# Reading the interface of a minibinder for a DUF1488 protein

Target, a bacterial DUF1488 domain-containing protein: MYCEAIHCADTRTIRFAIYPDGLDGPRITAHISEAALRGLEDAPLHDDADLAEACEAHFDCIEAKALERYREAPSRPILLEAEDLSACALPH

Starting binder, 65 residues: SLRQEIRSLEHFIRVLIRHLKNNKEALKTAGGATREAIIEGINHLEEVIPKFIKKLERKKAALAQ

Predicted structure:
């Protein structure tokens, strides 16, 4: 699935979208914290690192977790934190 | 295949444009926090659609080689 990552510096998150029922179904927005993305990398990222690129690189795992959260509570906002991704497999 | 990637990306771009149109229509009657969420979504889509159009153009150029 294509990654629509936008870095939201004001809130220290990256905004993306998921399509739980495929592209012809609803589009759901979600967020992942900067800290969660930095925790997915083997080495610390620089402060000016492209976190939208990091989101894209790990998107298979990030999307799967966001979909899980959506299915558990469809009406709740989705914000992924580092502990949500601790069991995440490498996206490649 | 590169042709399948192009078709998939063209479809995705059409989906994004449809959501942008729907969000702009919904904005006409929205208020409060709902209005702010719709504006954020429109801004997001207006930022990413050109990115994916550029990606599509690069793939089409690669196919021509």
């Amino acid at each position: 699935m294509y990654c629509e990552a936008i870095h939201c510096a004001d809130t220290r998150t990256i905004r993306f979208a998921i399509y739980p029922d495929g592209l012809d179904g609803p589009r759901i927005t979600a967020h992942i914290s900067e800290a969660a993305l930095r925790g997915l990398e083997d080495a610390p990222l620089h402060d000016d690192a492209d976190l939208a690129e990091a989101c894209e690189a790990h998107f298979d795992c990030i999307e799967a977790k966001a979909l899980e959260r959506y299915r558990e509570a469809p009406s709740r906002p989705i914000l992924l934190e580092a502990e949500d991704l601790s069991a995440c497999a490498l996206p490649h | 295949s590169l042709r399948q990637e192009i078709r998939s990306l063209e479809h995705f771009i059409r989906v994004l444009i449809r959501h942008l149109k729907n969000n702009k229509e919904a904005l006409k009657t929205a208020g409060g926090a709902t209005r702010e969420a719709i504006i954020e979504g429109i801004n997001h889509l207006e930022e990413v659609i050109p990115k994916f159009i550029k990606k599509l153009e690069r793939k089409k150029a690669a196919l021509a080689q």

The site is made largely of loops and strands. The binder's first helix lies against target loop residues, including Y2, E4 and L23, while its second reaches the strand residues I6 and R15. Both helices touch target R27.

All structures and binding outcomes here are computed, based on a model's assessment of the interface, and none is measured. Each mutant carries one swap in the binder and is compared with the incumbent, the best design so far.

## 1. V15W

What happens when V15, in the binder's first helix, becomes tryptophan?

Prediction: Predicted binding is greatly reduced. Valine rests against target L23, and the much larger tryptophan may not fit there. The mutant has no reliable modelled pose, so crowding is only an inference.

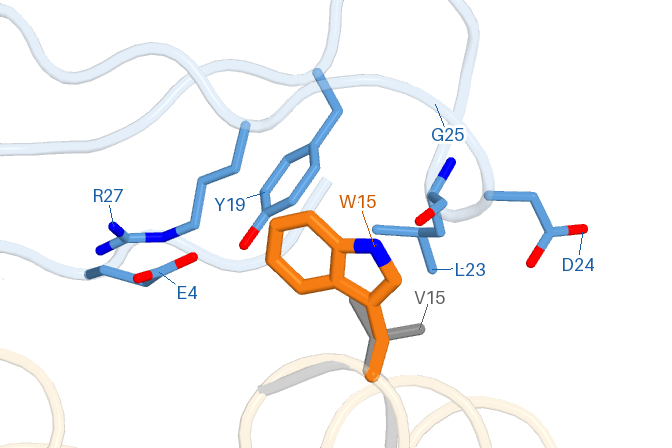
V15W overlaid on the incumbent's pose, with the old side chain gray, the new one orange, and target residues including Y19, L23 and R27 blue. In every panel, a dashed line is a polar contact in that particular model; the text counts only contacts that most of the models share.

## 2. L45R

How does arginine fare in place of L45, in the binder's second helix?

Prediction: The swap sharply reduces predicted binding. Leucine lies against target R27, so arginine would bring two positive charges together. Repulsion is plausible, though the mutant cannot be placed with confidence.

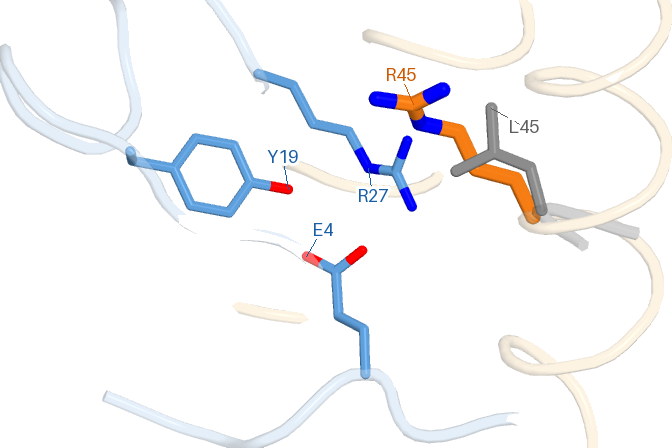
L45R with target E4, Y19 and R27.

## 3. H44Q

What does glutamine do in place of the binder's second-helix H44?

Prediction: Predicted binding is much reduced. Histidine hydrogen-bonds to the backbone of target E4 and nestles among E4, I6 and R15. Glutamine can also hydrogen-bond but may be unable to replace the flat ring's packing. No dependable pose is available to check this.

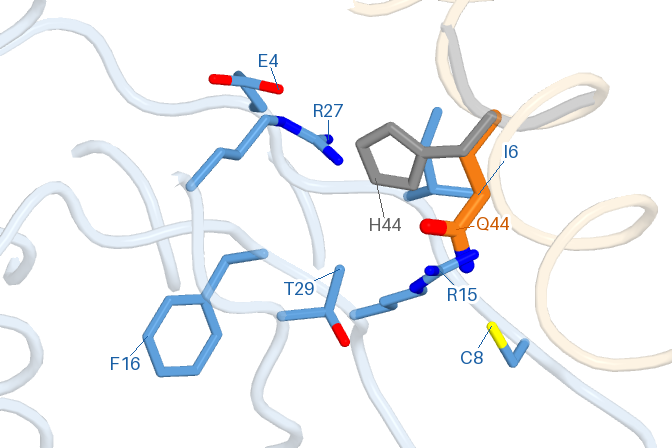
H44Q overlaid on the incumbent's pose, with target E4, I6, R15 and F16.

## 4. L9D

Suppose the binder's first-helix L9 becomes aspartate. What follows?

Prediction: There is a large reduction in predicted binding. Leucine contacts target Y2 through packing and a backbone hydrogen bond. The mutant's placement is uncertain, but a short, charged side chain is probably a poor partner for that aromatic ring.

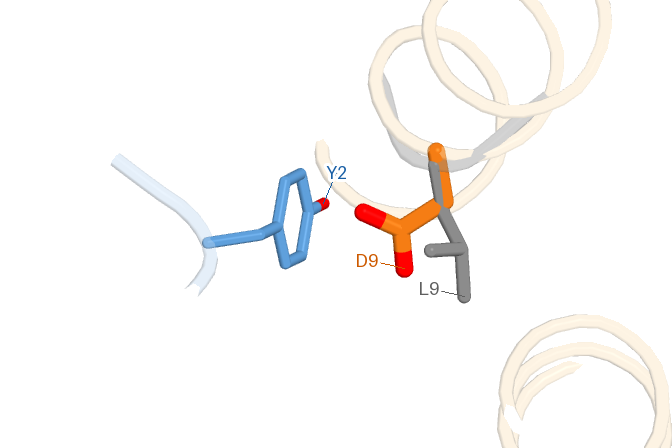
L9D overlaid on the incumbent's pose, beside target Y2.

## 5. F12H

How does histidine compare with phenylalanine at position 12 of the first helix?

Prediction: Predicted binding is improved, and F12H is carried forward. Phenylalanine touches target Y2, E4, Y19 and L23. Histidine stays against Y2 and L23 and hydrogen-bonds to E4, suggesting that a polar ring better suits this acidic neighbour. Elsewhere, hydrogen bonding to target Y2 shifts from binder S8 and L9 to E5, binder H11 bonds to target D24, and binder H44 meets target F16.

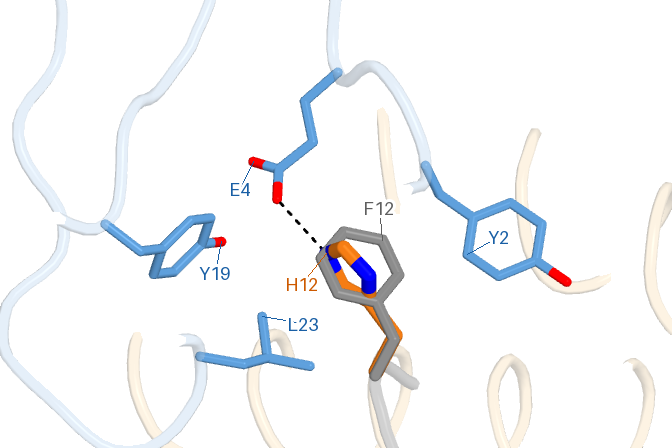
F12H with target Y2, E4, Y19 and L23.

## 6. G41N

What comes of replacing the binder's second-helix G41 with asparagine?

Prediction: This swap improves predicted binding and joins F12H in the incumbent. Glycine, lacking a side chain, only grazes target R27. Asparagine hydrogen-bonds to target R15, apparently putting unused space to work with an amide that suits arginine's donor groups.

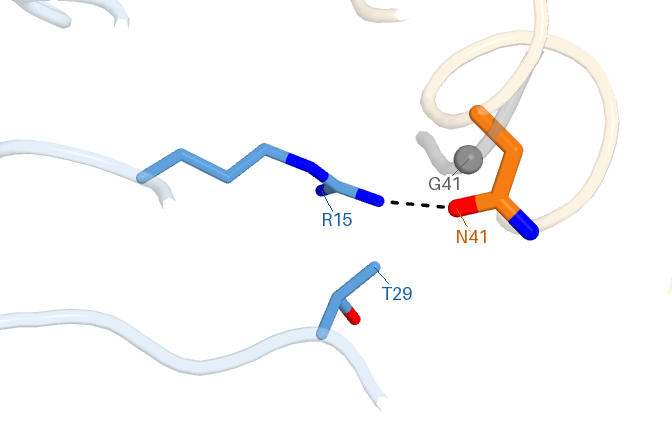
G41N with target R15 and T29.

## 7. L45Q

What is the effect of a neutral, polar glutamine in place of binder L45?

Prediction: Predicted binding is strongly reduced. Leucine's packing against target R27 dwindles to a glancing contact, and packing is also lost between binder H19 and target R27 and between binder E40 and target R15. New polar contacts elsewhere do not appear to compensate for the missing nonpolar surface.

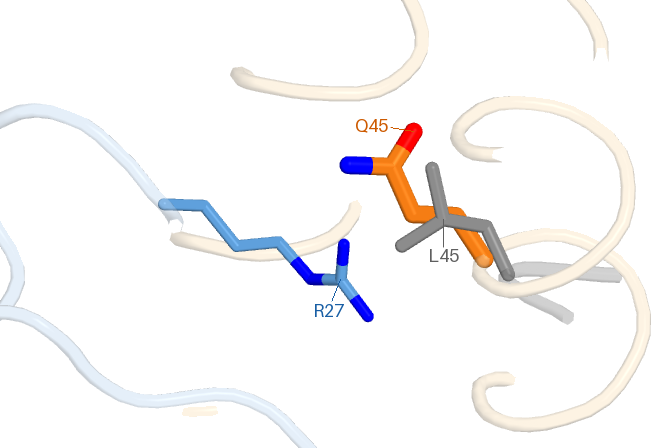
L45Q beside target R27.

## 8. H12L

What if binder H12 becomes leucine?

Prediction: The mutant's predicted binding is greatly reduced. Leucine still lies against target Y2 but loses histidine's contact with target L23 and its hydrogen bond to target E4. A purely nonpolar side chain seems to serve only part of this mixed surface.

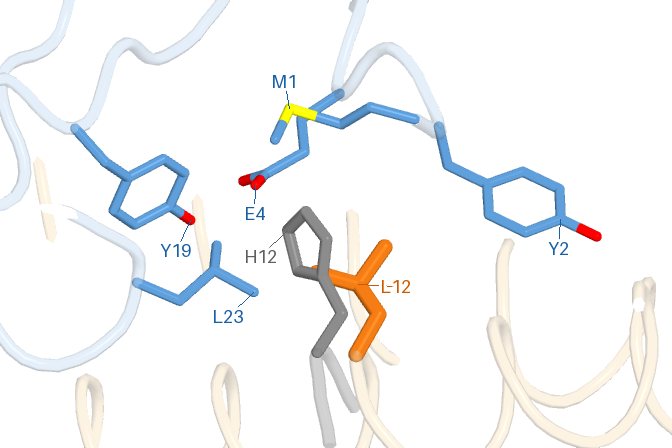
H12L with target Y2, E4 and L23.

## 9. H12F

With binder N41 now present, what does returning H12 to phenylalanine do?

Prediction: Reverting reduces predicted binding by a wide margin. Phenylalanine covers target Y2, E4 and L23 but cannot make histidine's hydrogen bond to E4. Binder S8 and L9 regain their bonds to target Y2, while binder K55 and K59 lose contact with it. The result supports a role for the ring's polarity.

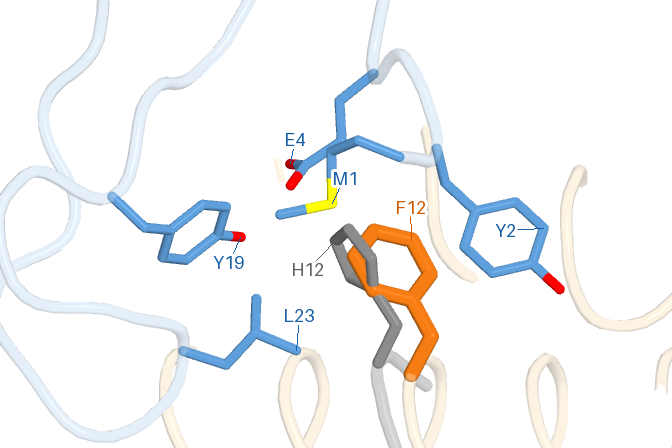
H12F with target Y2, E4 and L23.

## 10. H12N

How does asparagine perform in place of binder H12?

Prediction: Predicted binding is sharply reduced. Asparagine only brushes target M1, Y2, E4 and L23, keeping neither histidine's packing nor its hydrogen bond. Taken together, the swaps here suggest that a ring's reach and a hydrogen-bond donor are both needed.

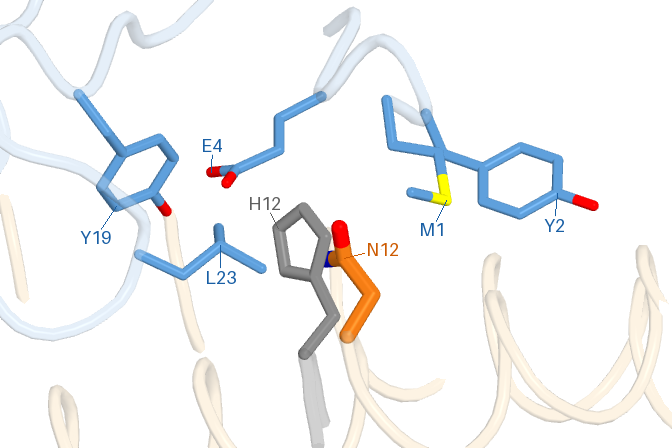
H12N with target M1, Y2, E4 and L23.

## 11. R18A

What happens when the binder's first-helix R18 is trimmed to alanine?

Prediction: Predicted binding is essentially unchanged, and the incumbent stays. In that design, arginine makes only marginal contact with target L23 and D24. Alanine makes no lasting contact, but there is probably little to lose.

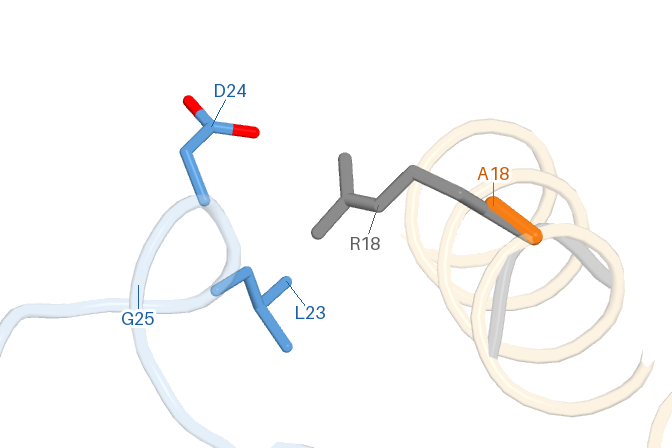
R18A with target L23, D24 and G25.

## 12. L9Y

How does tyrosine compare with leucine at binder position 9?

Prediction: The swap leaves predicted binding about the same and is not kept. Both side chains rest against target Y2. Binder S8 gains contacts with that ring while binder E5, K55 and K59 lose theirs, perhaps an even trade. Alongside L9D, this suggests that the position needs a sizeable packing surface but is flexible about shape.

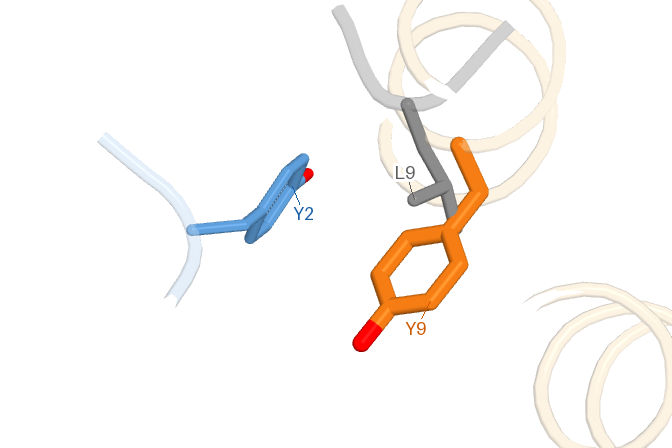
L9Y beside target Y2.

## 13. L45Y

What does an aromatic tyrosine do in place of binder L45?

Prediction: Predicted binding is much reduced. Tyrosine lies against target R27 as leucine does, so that contact alone does not explain the result. Its bulk may disturb neighbours: binder H19 and E40 lose their packing with target R27 and R15, respectively, and binder H44 trades its bond to the backbone of target E4 for other contacts with that residue.

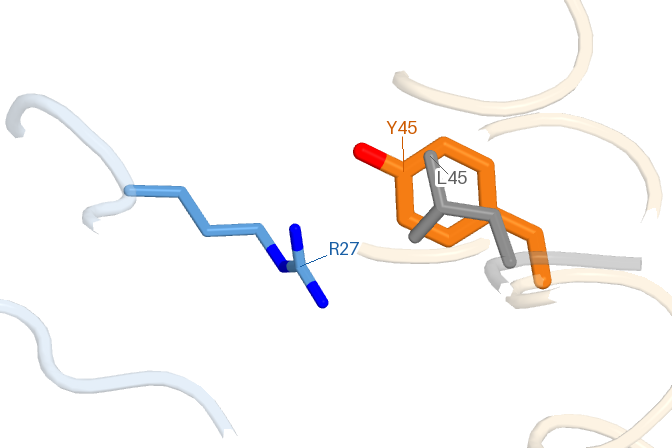
L45Y beside target R27.

## 14. K51R

What follows when the binder's second-helix K51 becomes arginine?

Prediction: Predicted binding is improved, so K51R enters the incumbent. Lysine leans on target I6, whereas arginine hydrogen-bonds to the backbone of target A5. Since the charge is the same, the gain plausibly reflects arginine's reach and arrangement of donors. It comes despite lost packing between binder E40 and target R15 and between binder V48 and target I6.

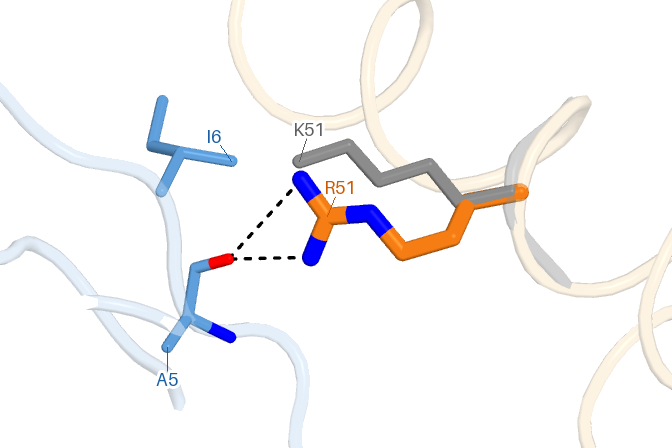
K51R with target A5 and I6.

## 15. L45R

How does L45R fare in a binder that now carries H12, N41 and R51?

Prediction: Once again, predicted binding is greatly reduced. Where leucine packs against target R27, the modelled arginine sets a like charge close by, supporting the earlier inference of repulsion. Binder H19 also loses its packing against R27, and binder H11 its bond to target D24.

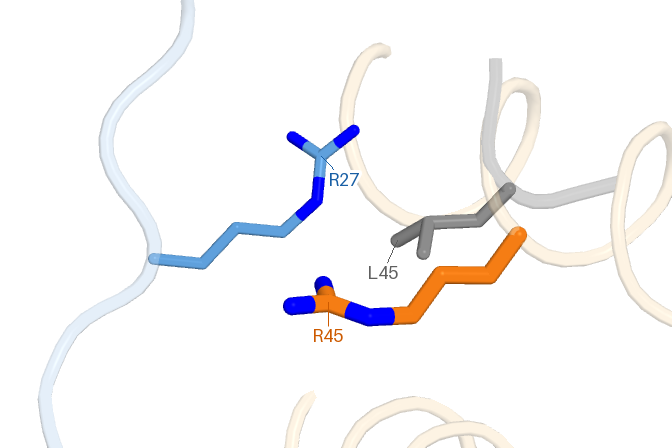
L45R beside target R27.

## 16. H19Q

What is the effect of glutamine in place of the binder's first-helix H19?

Prediction: This swap strongly reduces predicted binding. Glutamine preserves histidine's packing against target R27, so the local contact offers no explanation. However, binder L45 loses its packing with R27, and binder H44 with target F16. The histidine ring may help hold this cluster in register.

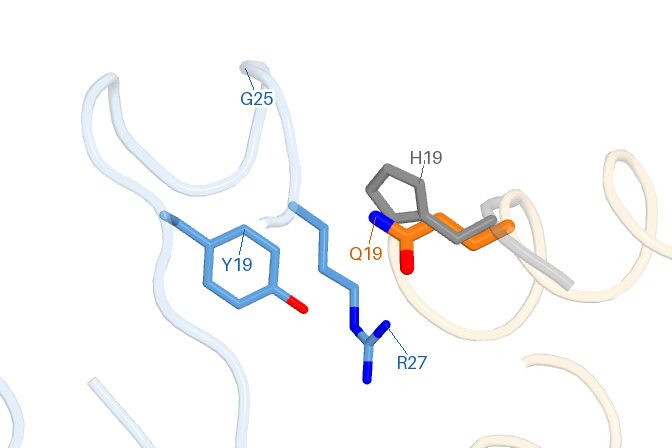
H19Q with target Y19, G25 and R27.

## The resulting design

The best design overall carries F12H, G41N and K51R. Its predicted binding is greatly improved over the start, and its interface is modelled with confidence.

Final binder: SLRQEIRSLEHHIRVLIRHLKNNKEALKTAGGATREAIIENINHLEEVIPRFIKKLERKKAALAQ

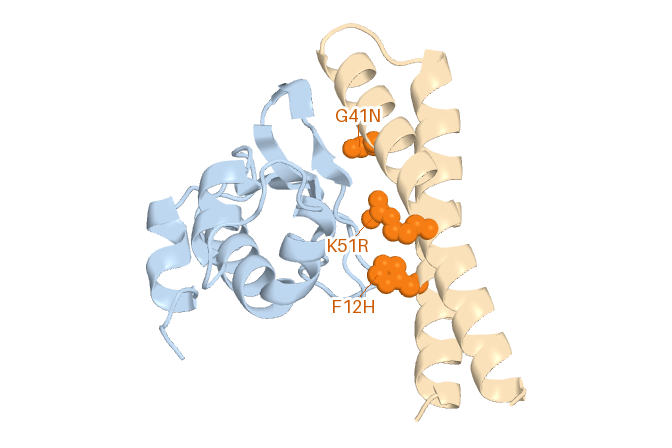
The whole final complex, with the target pale blue, the binder pale orange, and the side chains changed by F12H, G41N and K51R as orange spheres.

## What this target wants

Along the binder's first helix, the predictions favor histidine at 12, which packs against target Y2 and L23 while hydrogen-bonding to E4. Position 9 accepts leucine or tyrosine against target Y2, and compact valine suits position 15 beside target L23. The arginine at binder position 18 appears dispensable.

Along the second helix, they favor well-placed hydrogen bonds: asparagine at 41 to target R15, histidine at 44 to the backbone of target E4, and arginine at 51 to the backbone of target A5. Among the residues tried, target R27 is best served by leucine at binder position 45 together with histidine at 19.

The predictions argue against aspartate at binder position 9, tryptophan at 15, and phenylalanine or leucine at 12. They also disfavor trading the histidines at 12, 19 or 44 for the amides tried, and putting a positive charge, a polar amide or a bulky ring at 45.